# Fitting a nanobody to ferredoxin

The site on this Actinomycetes ferredoxin mixes acidic side chains, nonpolar ones and exposed loop backbone. A binder must cover the nonpolar surface while compensating any polar groups it shields from water.

Target sequence: MPYVIAGPCIDVMDKSCIEECPVDCIYEGERKLYINAKECIDCGACEPVCPVEAISQDRRVAEEEEGHVDDNRHFFTETLPGRDEPLGTPGGAHKTGPIGVDTPFVSGL

Starting nanobody: QLQLVESGGGLVQAGGSMRLSCAASRNIEDSYAGWHRQAPGKQRELVAKIRDDYIRYADSVKGRFTISRDNTKNTVYLQMNSLKVEDTAVYYCAAVDEEEREMYWGQGTQVTVSS

Predicted complex (target, then binder):
Amino acid sequence: MPYVIAGPCIDVMDKSCIEECPVDCIYEGERKLYINAKECIDCGACEPVCPVEAISQDRRVAEEEEGHVDDNRHFFTETLPGRDEPLGTPGGAHKTGPIGVDTPFVSGL
Amino acid sequence: QLQLVESGGGLVQAGGSMRLSCAASRNIEDSYAGWHRQAPGKQRELVAKIRDDYIRYADSVKGRFTISRDNTKNTVYLQMNSLKVEDTAVYYCAAVDEEEREMYWGQGTQVTVSS
Repeated sequence: MPYVIAGPCIDVMDKSCIEECPVDCIYEGERKLYINAKECIDCGACEPVCPVEAISQDRRVAEEEEGHVDDNRHFFTETLPGRDEPLGTPGGAHKTGPIGVDTPFVSGL
Repeated sequence: QLQLVESGGGLVQAGGSMRLSCAASRNIEDSYAGWHRQAPGKQRELVAKIRDDYIRYADSVKGRFTISRDNTKNTVYLQMNSLKVEDTAVYYCAAVDEEEREMYWGQGTQVTVSS
């Protein structure tokens, strides 16, 4: 079960989770970080280092944050504002650098 | 099952140097490998990691420690220079098996830095 970054990350973006990820599957939007579920290996190293407790397994996401489960996936599977194609599975955030844009869902929050 | 065996630890005086080795039971190519450490009474922390050509270090060891790998020997190294007493810890090697999507750990090697 992959991990998901939910609403408490918005406008905080502490980034300690990025340093702990062994497969580098945590990507930077504008206001929030996003986990690529296909690249994630479910190791859990990112969860305890988040100071705002925004990270959990997708099945353990609080009810009020459930919209982020699909939205973390949509960040990679749908074309983001200003881009020509979905990000897909780039193979590591260091390969893309910061994405610099959020999903419409996060932007409207 | 990927097996990892650390070696090279021991006792060293502050200011000294030491090199740790982590032998993997098979080639993991460009997959993640890293060194973590755990001092008595503290949580395990990342020290250095390497994935493909991407290398990163904990702030506390930057400029003093160097991670490297030799894929012909299936071995990952941690060169530790300018050692400090606070570097005293058990050092663990970790690596990812991308086919199993699993992280594996060695049993650890003790590094003790005396003043």

All structures and outcomes here come from computer predictions of the interface, and none is measured. Each candidate modifies the incumbent, the best design so far. Substitutions are always in the binder, and numbering runs sequentially along each chain rather than by an antibody scheme.

## Candidate 1

Is Tyr32Trp in CDR1 likely to make the binder stickier? No, predicted binding is about the same. The starting design has no reliable placement on the target. The larger Trp32 ring lies against target Val23, Asp24 and His94 and hydrogen-bonds to the Val23 backbone, but these contacts bring no clear gain. The starting design remains the incumbent.

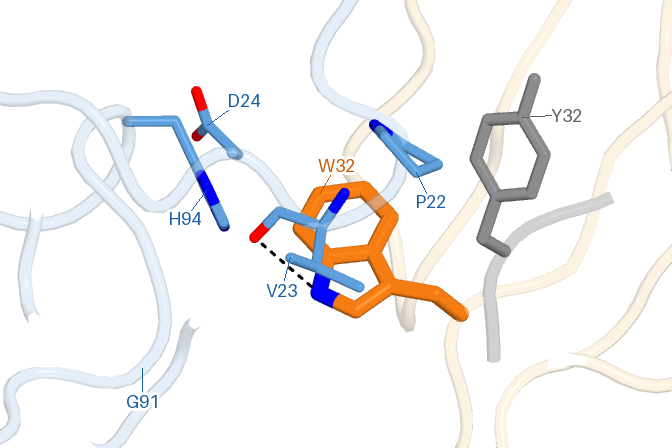
Tyr32Trp, with the old side chain gray, the new one orange, and target Pro22, Val23, Asp24 and His94 blue. In every panel, a dashed line is a polar contact in that particular model; the text goes by what most predictions agree on, which may be fewer bonds.

## Candidate 2

What do Tyr32Trp, Arg51Lys and Glu98Gln together do to the interaction? They tighten it greatly in the prediction. Trp32 makes the same contacts, while Lys51 in CDR2 has no lasting partner. Gln98 in CDR3 rests on target Val23 and hydrogen-bonds to the target's Glu39 backbone. Removing a negative charge near an acidic surface plausibly helps, though that effect is not isolated. This becomes the incumbent.

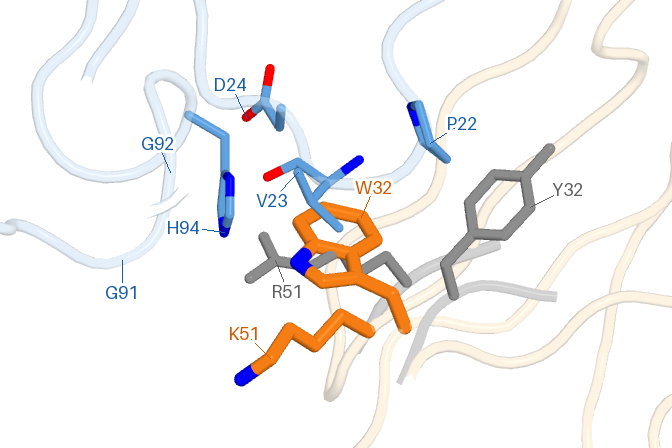
Tyr32Trp and Arg51Lys, with target Val23, Asp24 and His94.

## Candidate 3

Do Trp32Val and Lys49Leu damage binding? They do; predicted binding suffers badly. In the incumbent, CDR2's Lys49 hydrogen-bonds to the target's Cys21 backbone and leans on target Pro22. Leucine cannot make that bond, valine lacks tryptophan's broad ring, and no dependable complex emerges.

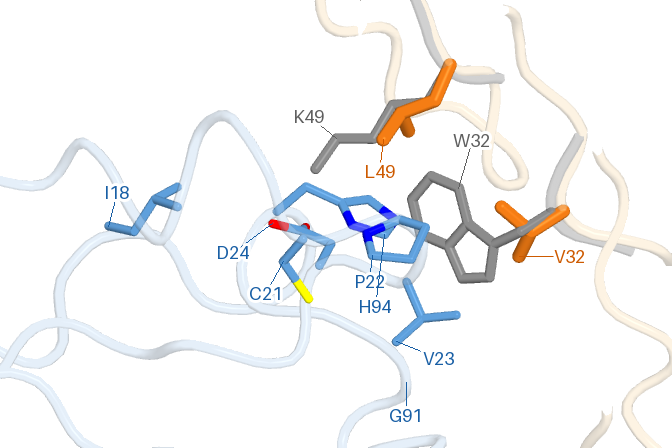
Trp32Val and Lys49Leu overlaid on the earlier pose, with target Cys21, Pro22 and Val23.

## Candidate 4

Are Trp32Asn, Arg56His, Gln98Trp and Arg101Lys likely to make the binder stickier? No, it is predicted to be less sticky. Asn32 touches only target Val23. His56 in CDR2 and Lys101 in CDR3 lose the arginines' salt bridges to target Glu19 and Asp42, respectively. Trp98 covers target Val23, Glu39 and Ile41 but lacks glutamine's hydrogen bond, and binder Leu46 leaves target Glu20. These losses probably outweigh the new contacts.

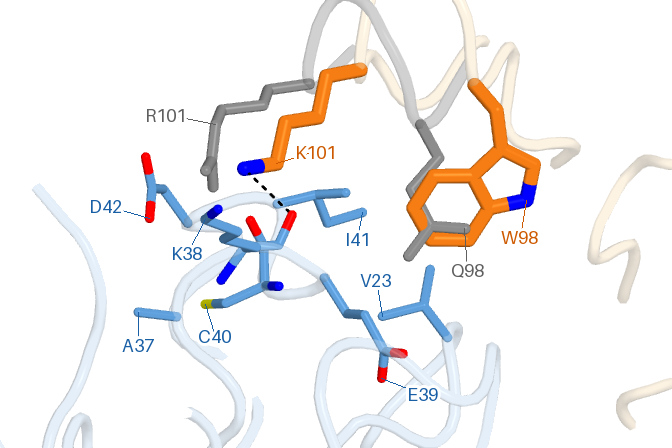
Arg101Lys and Gln98Trp, with target Val23, Glu39, Ile41 and Asp42.

## Candidate 5

What do Lys49Leu and Tyr54Trp, both in CDR2, do to the interaction? They loosen it sharply in the model, leaving the binder's placement uncertain. Lysine's bond to the target's Cys21 backbone is again impossible, and a bulkier ring replaces the tyrosine resting on target His94. Either change could be responsible.

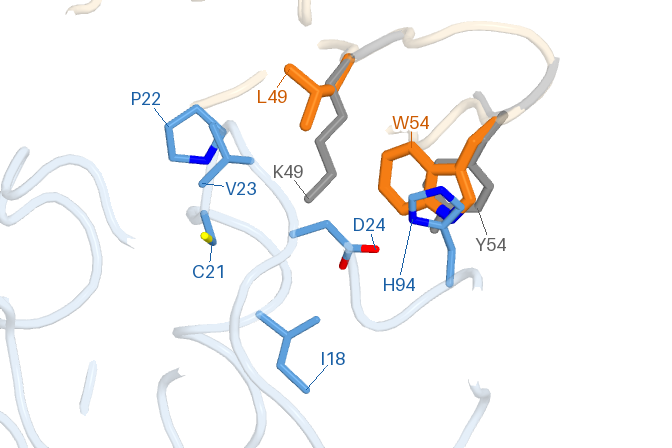
Lys49Leu and Tyr54Trp overlaid on the earlier pose, with target Cys21, Pro22 and His94.

## Candidate 6

Do Trp32Tyr, Val96Trp and Arg101Lys harm binding? They do; computed binding is far weaker, with no trustworthy arrangement of the pair. The incumbent's Val96, in CDR3, already sits against target Val23 and Ile41, so tryptophan may crowd them. The other substitutions also alter contacting residues and may share the blame.

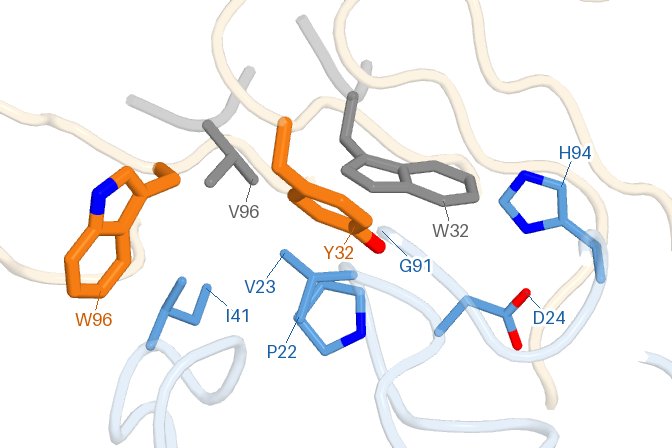
Trp32Tyr and Val96Trp, with target Val23, Ile41 and His94.

## Candidate 7

Should Trp32Tyr, Tyr57Ala, Gln98Ser and Arg101Lys make the binder stickier? No, it is predicted to be much less sticky and cannot be reliably placed. Tyr57 in CDR2 only grazes target Glu19. The likelier costs are a smaller ring over target Val23, a serine too short for the target's Glu39 backbone, and loss of the arginine paired with target Asp42.

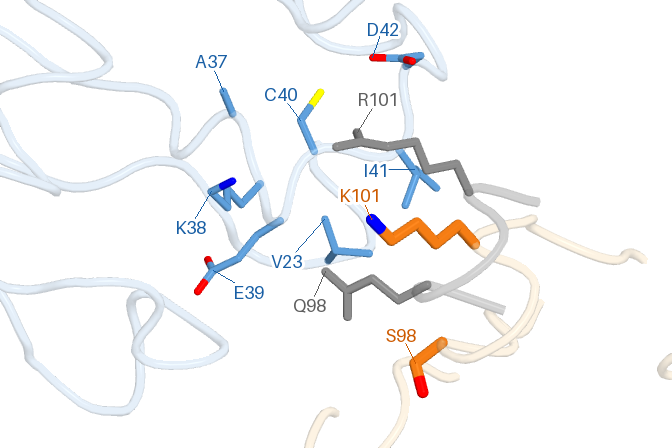
Arg101Lys and Gln98Ser, with target Val23, Glu39 and Asp42.

## Candidate 8

How do Lys49Val, Tyr54Gln and Arg101Val affect the interaction? The modelled interaction loosens greatly, and its geometry becomes uncertain. The incumbent's Arg101 hydrogen-bonds to the target backbone at Ala37 and Cys40, lies along target Ile41 and pairs with target Asp42. Valine can replace neither these polar links nor that of binder Lys49, while Gln54 removes a ring from target His94.

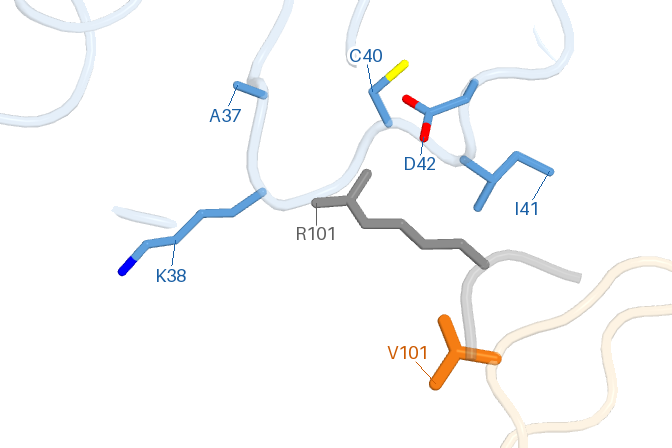
Arg101Val overlaid on the earlier pose, with target Ala37, Cys40, Ile41 and Asp42.

## Candidate 9

Do Tyr54Pro and Arg56Lys damage binding? They do; predicted binding falls steeply, and no convincing complex remains. Proline removes the ring touching target His94 and may distort CDR2. Lysine keeps the positive charge but might not reproduce arginine's salt bridge with target Glu19.

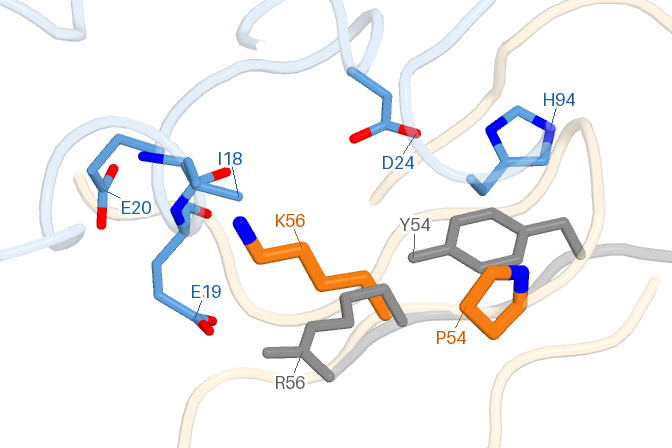
Arg56Lys and Tyr54Pro overlaid on the earlier pose, with target Glu19 and His94.

## Candidate 10

Are Trp32Tyr and Met103Phe likely to add stickiness? No, the binder is expected to be far less sticky, with no settled position. Met103 in CDR3 fits against target Pro22 and Ile41 in the incumbent. Stiffening that side chain while shrinking the ring at binder position 32 may upset the fit in this design.

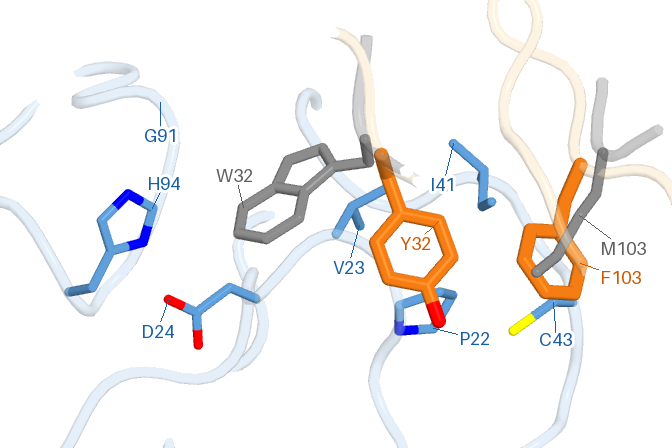
Trp32Tyr and Met103Phe, with target Pro22, Val23 and Ile41.

## Candidate 11

What does Trp32Val alone do to the interaction? It loosens it greatly in the prediction, leaving no reliable binding geometry. Valine is nonpolar too, but it cannot donate a side-chain hydrogen bond and is probably too short to span target Val23, Asp24 and His94. Trp32 therefore matters here, although it was insufficient by itself in candidate 1.

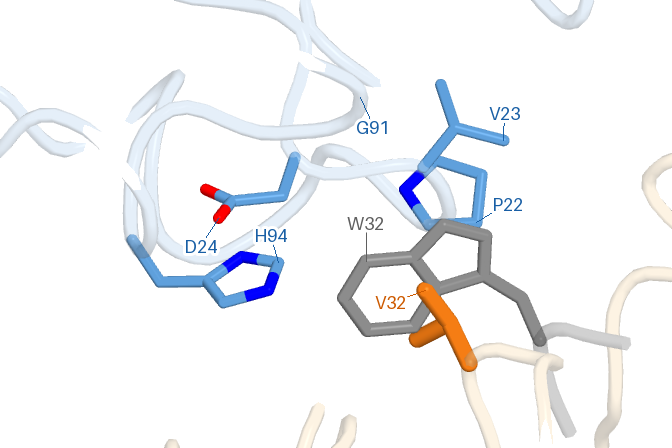
Trp32Val, with target Val23, Asp24 and His94.

## Candidate 12

Do Trp32Tyr, Arg56Tyr, Tyr57Ala and Gln98Ser impair binding? They do; computed binding suffers heavily, and the complex is poorly defined. Tyr56 cannot form a salt bridge with target Glu19, and two side chains touching target Val23 shrink. Candidate 7 shares three of these substitutions and fares similarly, so the lost charge need not be the cause.

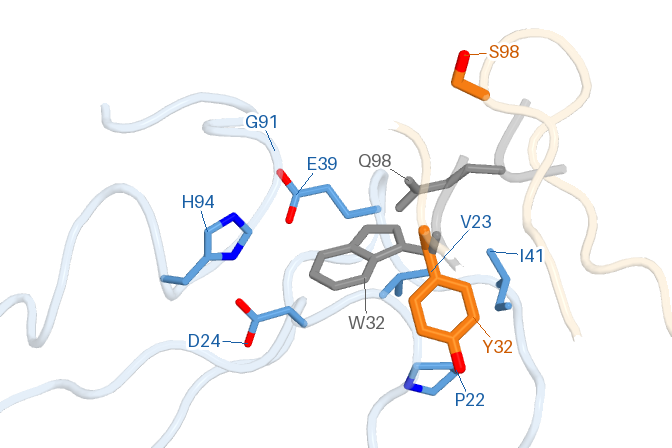
Trp32Tyr and Gln98Ser, with target Val23, Glu39 and His94.

## Candidate 13

Is Val96Ala likely to make the binder stickier? Yes, it is predicted to be stickier. Alanine only brushes target Val23 and Ile41, where valine was in closer contact. However, binder Lys49 gains a salt bridge with target Asp24, and binder Gln98 now reaches target Ile41. The smaller side chain may let its neighbours settle closer. This becomes the incumbent.

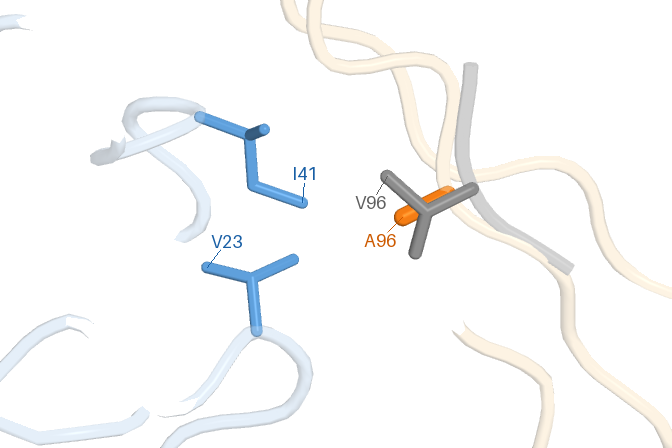
Val96Ala, with target Val23 and Ile41.

## Candidate 14

What do Trp32Tyr, Arg101Lys and Met103Phe do to the interaction? They are predicted to loosen it. Tyr32 and Phe103 keep their predecessors' contacts, and tyrosine adds a hydrogen bond to the target's Gly91 backbone. The cost may lie elsewhere: Lys101 lacks the salt bridge to target Asp42, binder Lys51 approaches the like-charged target Lys95, and the framework loses a contact with target Pro48 and a hydrogen bond to target Glu20.

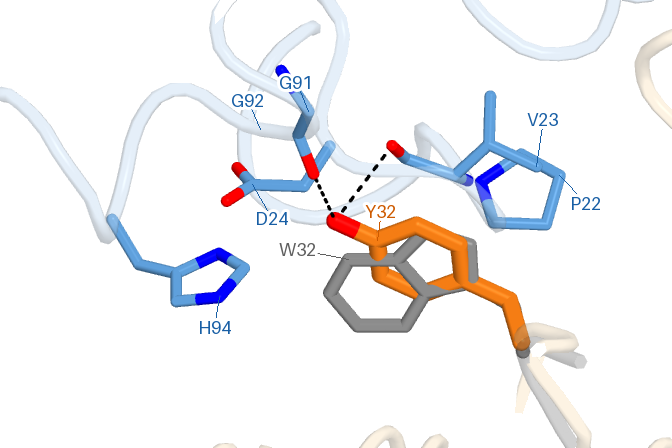
Trp32Tyr, with target Val23, Gly91 and His94.

## Candidate 15

Do Ala33Val and Arg101Lys damage binding? They don't; predicted binding improves. Neither alanine nor valine at CDR1 position 33 steadily touches the target. Lys101 keeps its links to target Ala37, Cys40 and Ile41 but loses the Asp42 salt bridge, so the contacts do not explain the gain. Both substitutions pass into the new incumbent.

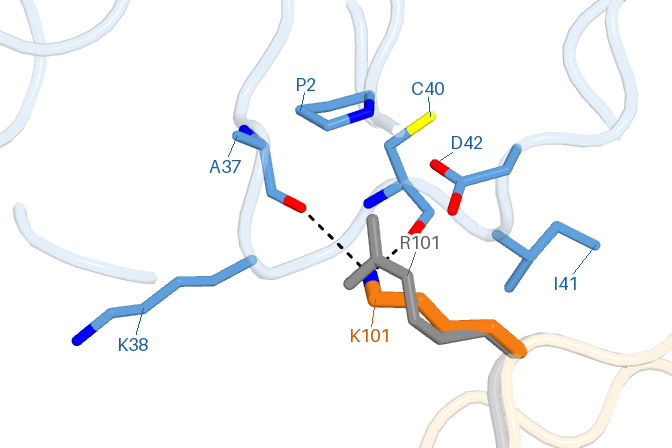
Arg101Lys, with target Ala37, Cys40, Ile41 and Asp42.

## Candidate 16

Are Ser31Tyr, Arg56Gly, Ala58His and Lys101Arg likely to make the binder stickier? Yes, the model favors this candidate, which becomes the incumbent. Arg101 restores the salt bridge to target Asp42. Gly56 gives up the bridge to target Glu19, but His58 in CDR2 rests against that glutamate, which alanine hardly reached. Position 31 in CDR1 makes no lasting contact either way. No single substitution can be credited.

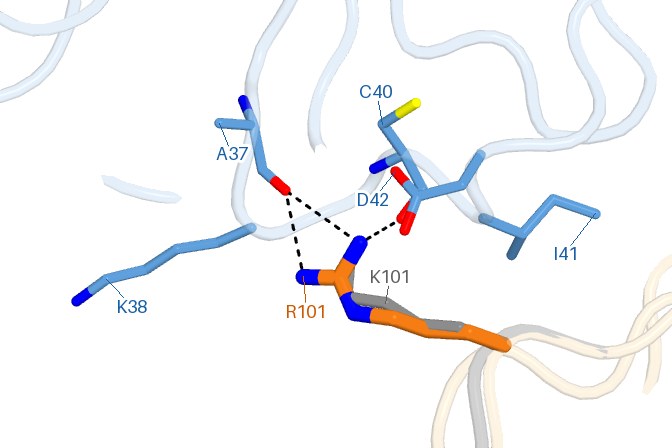
Lys101Arg, with target Ala37, Cys40, Ile41 and Asp42.

## What this target wants

Candidate 16 is the best design overall and is predicted to bind far better than the start. It carries Ser31Tyr, Tyr32Trp, Ala33Val, Arg51Lys, Arg56Gly, Ala58His, Val96Ala and Glu98Gln.

Final sequence: QLQLVESGGGLVQAGGSMRLSCAASRNIEDYWVGWHRQAPGKQRELVAKIKDDYIGYHDSVKGRFTISRDNTKNTVYLQMNSLKVEDTAVYYCAAADQEEREMYWGQGTQVTVSS

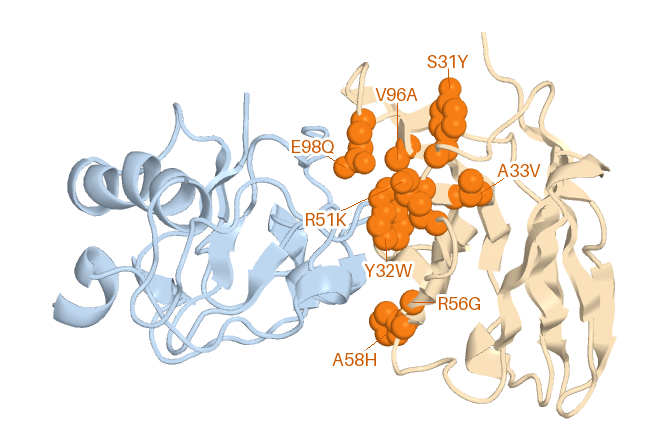
The final complex, with the target pale blue, the binder pale orange and side chains that differ from the start as orange spheres.

The predictions favor covering the target's nonpolar Pro22, Val23 and Ile41 with a broad tryptophan at binder position 32, a neutral glutamine at 98 and a methionine at 103, while a small alanine at 96 appears to leave them room. Binder Tyr54 and His58 add ring contacts with target His94 and Glu19, and the framework backbone at Leu46 and Asp59 hydrogen-bonds to target Glu20 and Glu19.

They also favor long, positive side chains at binder positions 49 and 101, which reach both the target's backbone and its Asp24 and Asp42. Not every salt bridge is required, since improved designs include Lys101 or Gly56.

The clearest thing to avoid is valine at binder position 32. Nonpolar residues at 49 or 101, proline at 54, tryptophan at 96 and serine at 98 also accompany much weaker predicted binding, though each appears only alongside other substitutions.